Minibinder variants against a catechol 2,3-dioxygenase-like enzyme

The target is a bacterial catechol 2,3-dioxygenase-like enzyme of the lactoylglutathione lyase family.

Target sequence: MTRVLRLHHVAIVVQDLEASTAWYSEHFGFVHQYDYSLPGSRATMLVHGEARIELIQAEGSTPITPQRQDVGTTLRSGGVNHLALGTDDLEATIALLEAAGVEIVIRPADVPNDSGDRFAFIRDNERMLVELLQPAV

Starting binder sequence: RLMTLSEFFREVAKAKTDLGAIIKAFRAYMKAKGKNVTIGDLLSKDLPKLKQSFIDFGMAYVKEEKRRRGQ

A model of the two together, with the target as the first chain:
Amino acid sequence: MTRVLRLHHVAIVVQDLEASTAWYSEHFGFVHQYDYSLPGSRATMLVHGEARIELIQAEGSTPITPQRQDVGTTLRSGGVNHLALGTDDLEATIALLEAAGVEIVIRPADVPNDSGDRFAFIRDNERMLVELLQPAV
Amino acid sequence: RLMTLSEFFREVAKAKTDLGAIIKAFRAYMKAKGKNVTIGDLLSKDLPKLKQSFIDFGMAYVKEEKRRRGQ
Repeated sequence: MTRVLRLHHVAIVVQDLEASTAWYSEHFGFVHQYDYSLPGSRATMLVHGEARIELIQAEGSTPITPQRQDVGTTLRSGGVNHLALGTDDLEATIALLEAAGVEIVIRPADVPNDSGDRFAFIRDNERMLVELLQPAV
Repeated sequence: RLMTLSEFFREVAKAKTDLGAIIKAFRAYMKAKGKNVTIGDLLSKDLPKLKQSFIDFGMAYVKEEKRRRGQ
């Protein structure tokens, strides 16, 4: 079965492109694919398997808001909410990330349904919430 | 039978050893051999030998730390 459309990447506006590139590479093994520039911005595409994230540093942008940094308030505004990365071993992922100094926001828990999926939340280097999800099976 | 990461983490916790210190030491050891190891590499299904090397290194680290502490 051939699909014409697929999710290619998520873009994240960052304040420090080089620091965020290093952070995602170090913690998740994302690899640099390419760079590009437009007037007033620079971007880097990172890839890990079929997952891609695009990091963009743009003039005049502001950091992620406090509202978006907190699980209790992050859903108060519409639009794309967060990035989720899949893992086959959520407990090991969280243990290694925490040991490396990453802030754990929500420790591994069951998704509140009958899927068997498990999830956790961390903060990236600019305090954006990132979900880690272990699919059932 | 090879130790899993889960079993390794339990041993590190039981020994009251800092897992972050083990990660830092292992990465320095691998860098001296010309290899940059990321956290994602340690979790990869495609790198089982690296994962086992990390566990083996960590258990040796725990054993040596116990010896230094007189335990």

All structures and changes in binding described here are computational predictions, and none has been confirmed by measurement.

After G20F, in helix 2, the binder is predicted to lose affinity relative to the starting design. The glycine only grazes target A99, and with phenylalanine in its place the complex cannot be modelled reliably. A likely reading is that the helix passes too close to the target here to admit a side chain. The starting design remains the incumbent.

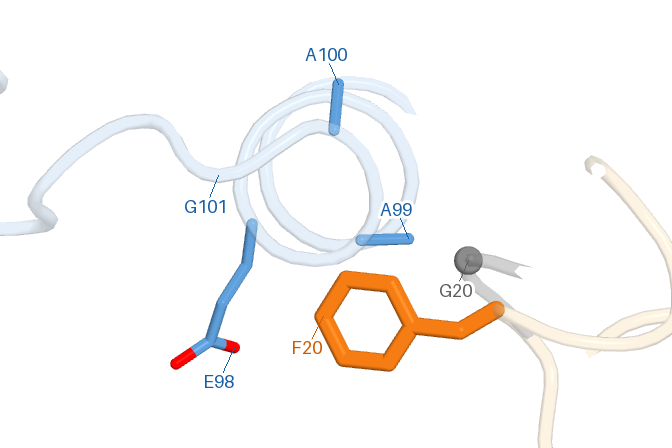
G20F near target E98, A99, A100 and G101, with the old side chain in gray, the new one in orange and target residues in blue. In every panel, a dashed line is a polar contact in that particular model; some don't hold up in repeat predictions, and the text doesn't count them.

In the L19W variant, also in helix 2, interaction with the target is predicted to be strongly disfavoured. Binder L19 rests against target A99, whereas the tryptophan variant has no dependable placement. Both residues are hydrophobic, so the trouble probably lies in fitting a broad, rigid indole where leucine sits.

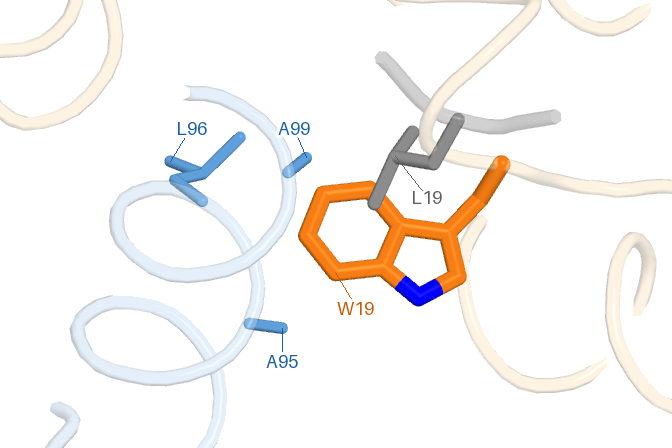
L19W with target A95, L96 and A99.

Under I39M, in binder helix 3, predicted binding is far worse. The isoleucine lies against target H27 and L96 while its backbone hydrogen-bonds to that of target E26. Methionine yields no trustworthy model of the complex. It could in principle make the same backbone bond, but its longer, more flexible side chain may brace this segment less well.

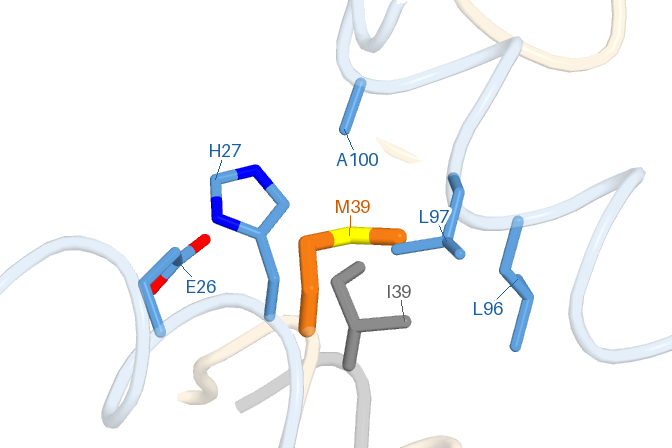
I39M with target E26, H27, L96, L97 and A100.

For F54W, in binder helix 4, the affinity prediction is a decline from the incumbent. The phenylalanine contacts target L96, as do binder F9, I23, I39 and L43. The variant's position on the target is uncertain, so it is only an inference that a larger ring crowds this cluster.

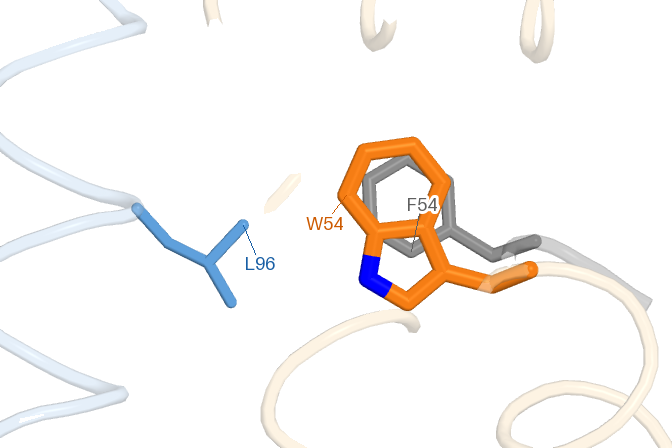
F54W with target L96.

After S44D, in the loop following helix 3, the binder is expected to gain affinity. Neither serine nor aspartate keeps a lasting contact with the target at this stage. Nearby, binder G40 gains a backbone-to-backbone hydrogen bond with target H27, and binder K45 stops packing against target D88. The benefit may be indirect, through a shift in the loop and the adjoining helix. This variant becomes the incumbent.

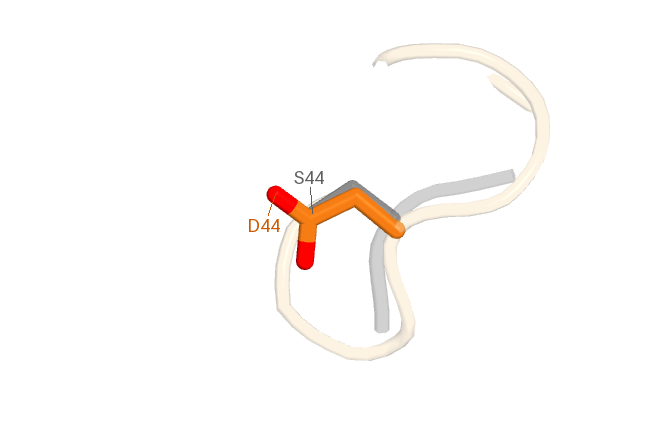
S44D, with no target residue close enough to be drawn.

In the G20A variant, interaction with the target is predicted to be disfavoured. The added methyl group on binder helix 2 sits against target A99, which glycine scarcely reaches, and binder G40 gains a backbone hydrogen bond with target E26. However, binder T38 loses target G29 and binder I39 loses target L97. Together with G20F, this suggests that even a small side chain here disturbs the fit elsewhere.

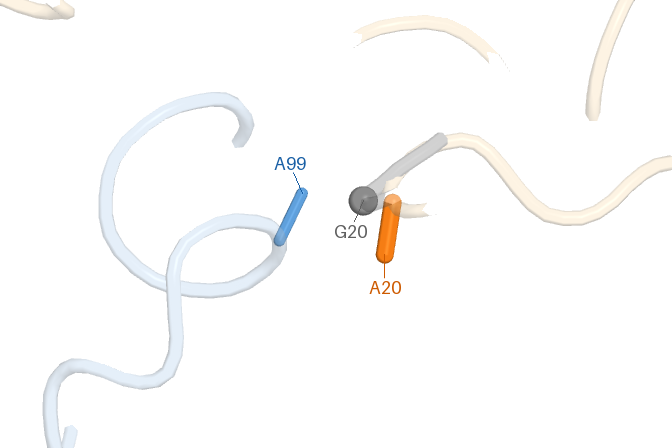
G20A with target A99.

Under L19I, modelled binding is far worse. Binder L19 touches target A99, but the isoleucine variant settles into no reliable arrangement. The two residues are the same size, which points to shape: isoleucine branches next to the backbone, puts its bulk in a different place and suits a helix somewhat less well.

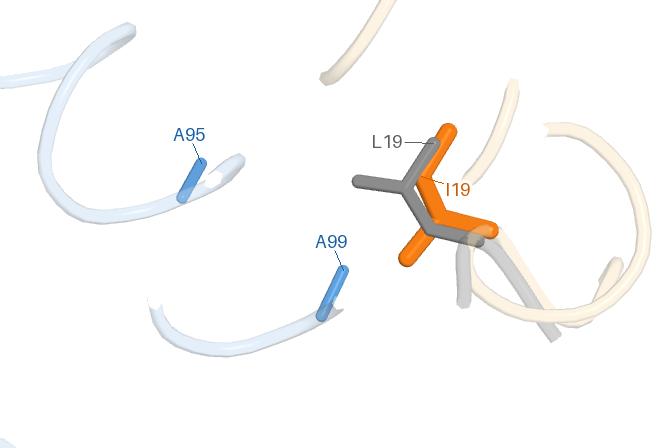
L19I with target A95 and A99.

For L43F, in binder helix 3, the affinity prediction is an improvement over the incumbent. Leucine contacts target A92, T93 and L96, while phenylalanine keeps T93 and L96 and exchanges A92 for L97. Binder K45 regains its packing against target D88, and binder I23 loses a contact with target A99. The larger, flat ring plausibly fills this mostly nonpolar patch more completely. L43F is carried forward alongside S44D.

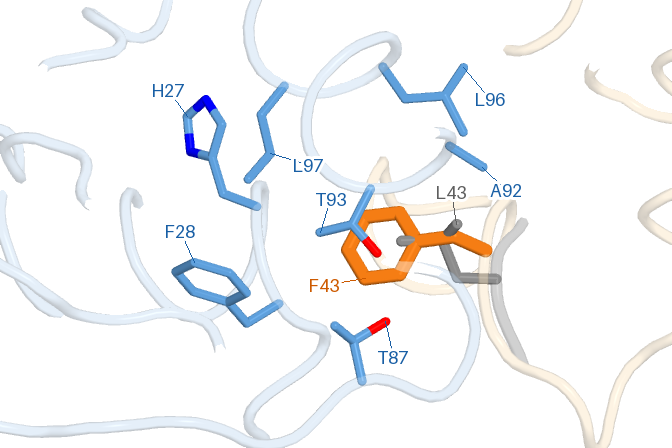
L43F with target H27, F28, T87, A92, T93, L96 and L97.

After R27N, in helix 2, the binder shows a large loss in predicted affinity. The arginine forms a salt bridge with target E26, and the asparagine variant cannot be placed with confidence. Asparagine has neither the charge nor the reach of arginine, so loss of that ion pair is the likely cause.

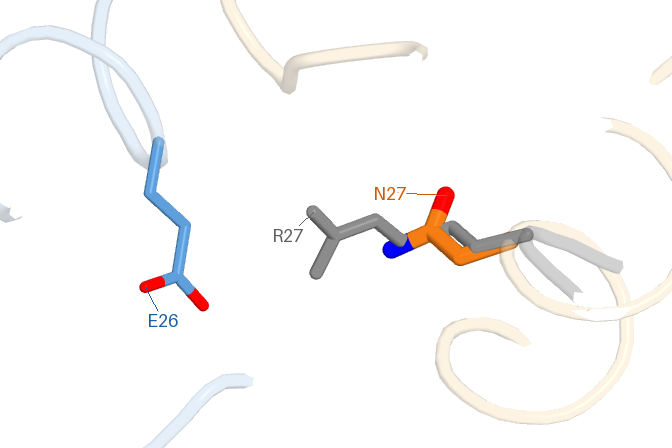
R27N with target E26.

In the F9V variant, in binder helix 1, interaction with the target is predicted to be favoured. Phenylalanine covers target A92, A95 and L96, and valine keeps only the two alanines. Its neighbours gain, however: binder L5 reaches target L96, binder S6 hydrogen-bonds to target D89, and binder L19 meets target A95. Binder T38, I39 and L42 give up packing against target G29, H27 and L96, respectively. The smaller residue may let helix 1 seat more closely, outweighing those losses. F9V joins S44D and L43F in the incumbent.

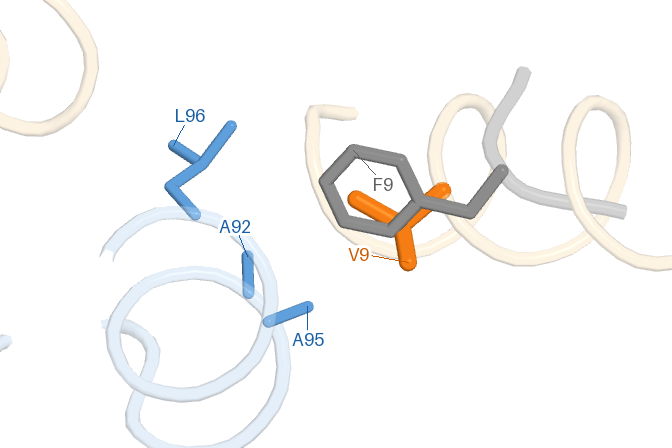
F9V with target A92, A95 and L96.

Under F43T, computed binding is far worse. In the incumbent, binder F43 spans target F28, T93, L96 and L97, of which threonine reaches only T93. Binder T38, I39 and L42 pick up target G29, L97 and L96, respectively, while binder L5, V9 and I39 lose packing against target L96, A92 and E26. With phenylalanine ahead of both leucine and the small, polar threonine, this site appears to reward hydrophobic bulk.

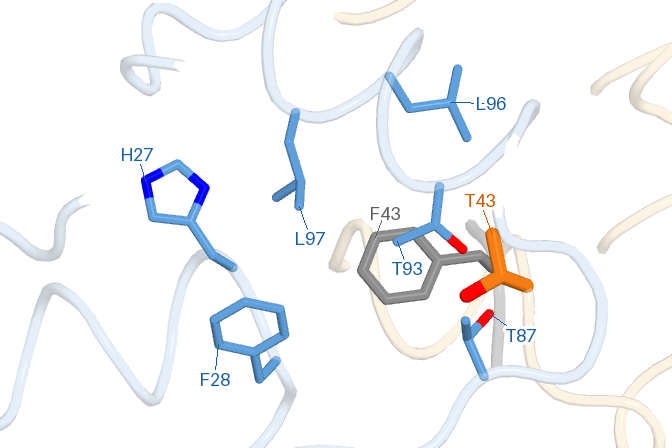
F43T with target H27, F28, T87, T93, L96 and L97.

For L19F, the affinity prediction is a decline from the incumbent. Binder L19 now lies across target A95, L96 and A99, and phenylalanine keeps the first two but misses A99. Target L96 also gains binder L42 as a partner and loses binder L5. As with tryptophan and isoleucine, hydrophobicity alone seems insufficient without the shape of leucine.

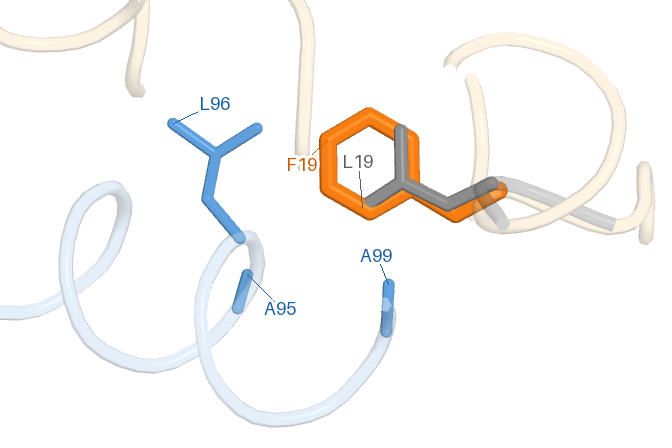
L19F with target A95, L96 and A99.

After L5F, in helix 1, the binder is expected to lose a great deal of affinity. Leucine and phenylalanine both contact target A92 and L96, so the differences lie elsewhere. Binder L19 loses target L96 as binder L42 gains it, and a hydrogen bond that the incumbent makes between binder D44 and target H48 disappears. The ring may keep its own contacts at the cost of displacing others.

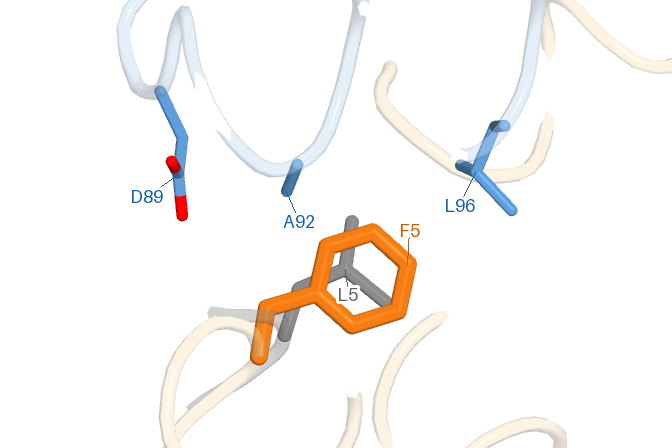
L5F with target D89, A92 and L96.

In the S6N variant, also in binder helix 1, the predicted interaction is essentially unaffected. Serine hydrogen-bonds to target D89 through both backbone and side chain. Asparagine instead leans on D89 and hydrogen-bonds to the backbone of target A92. Binder R10 gains a salt bridge with target E91, binder L5 trades target L96 for D89, and binder L42 picks up L96. These exchanges appear to cancel, and the incumbent keeps serine.

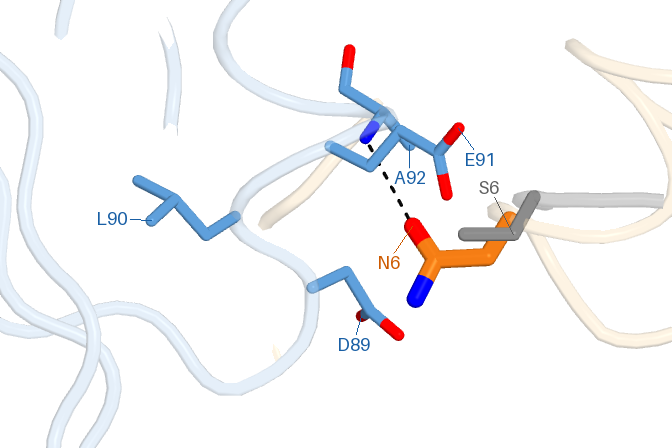
S6N with target D89, L90, E91 and A92.

Under L42I, in binder helix 3, predicted binding is far worse. Leucine only brushes target L96 and isoleucine makes fuller contact with it, so the contacts do not explain the result. Branching next to the backbone may strain the helix or the binder's own core.

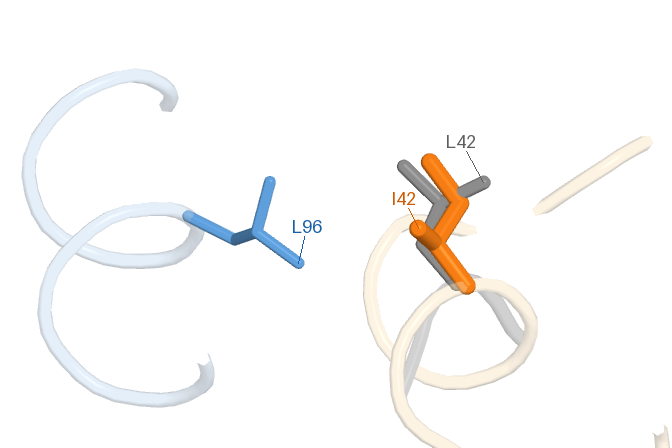
L42I with target L96.

For L5K, the affinity prediction is a steep decline from the incumbent. The binder's leucine lies against target A92 and L96, whereas lysine leaves both to form a salt bridge with target D88. Binder I39 also regains target H27. The new ion pair, probably exposed to water, seems a poor substitute for nonpolar packing. Together with L5F, this suggests that the position needs both the hydrophobicity and the size of leucine.

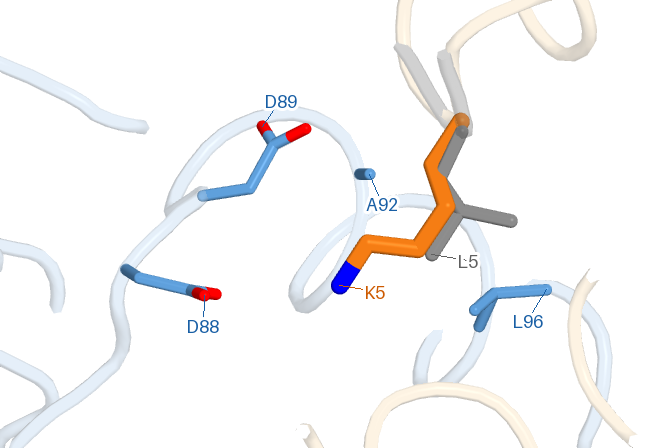
L5K with target D88, D89, A92 and L96.

The best design of the series carries F9V, L43F and S44D. It is predicted to bind far better than the starting design, and its interface is modelled with confidence.

Final binder sequence: RLMTLSEFVREVAKAKTDLGAIIKAFRAYMKAKGKNVTIGDLFDKDLPKLKQSFIDFGMAYVKEEKRRRGQ

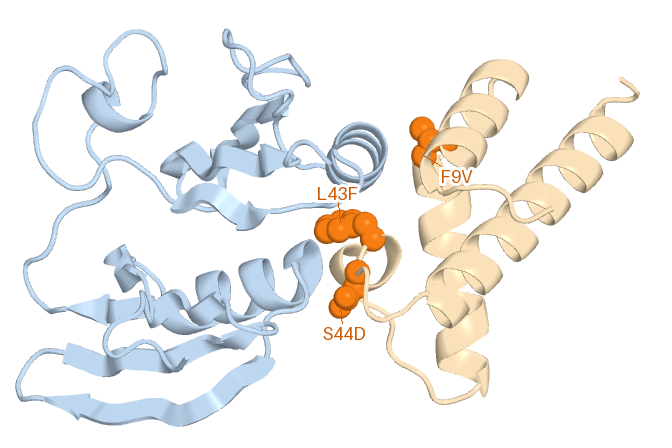
The whole final complex, with the target in pale blue, the binder in pale orange and the side chains changed by F9V, L43F and S44D as orange spheres.

The predictions favour a binder that surrounds target L96 and its helix with closely fitted hydrophobic side chains. Binder L5, L19, I23, I39, F43 and F54 all touch that leucine. The preferred size depends on the site. Binder position 43 does best with an aromatic ring that also reaches target F28, T93 and L97, while position 9, facing target A92 and A95, does better with valine than with phenylalanine. Among the residues tried, the models prefer leucine at binder positions 5, 19 and 42, glycine at 20, isoleucine at 39 and phenylalanine at 54.

Around this core, the predictions favour polar contacts. Binder R27 pairs with target E26, and the backbone at binder I39 and G40 hydrogen-bonds to the backbone at target E26 and H27. Binder S6 bonds to target D89, with asparagine doing about as well. Aspartate is preferred to serine at binder position 44 and bonds to target H48 in the final model, while binder K45 rests against target D88.

The predictions argue against a side chain at binder position 20, larger aromatic residues at 5, 19 or 54, isoleucine at 19 or 42, methionine at 39, and a short neutral residue at 27. They also disfavour giving up hydrophobic packing at 5 or 43 for a charged or polar side chain, even when new contacts appear in return.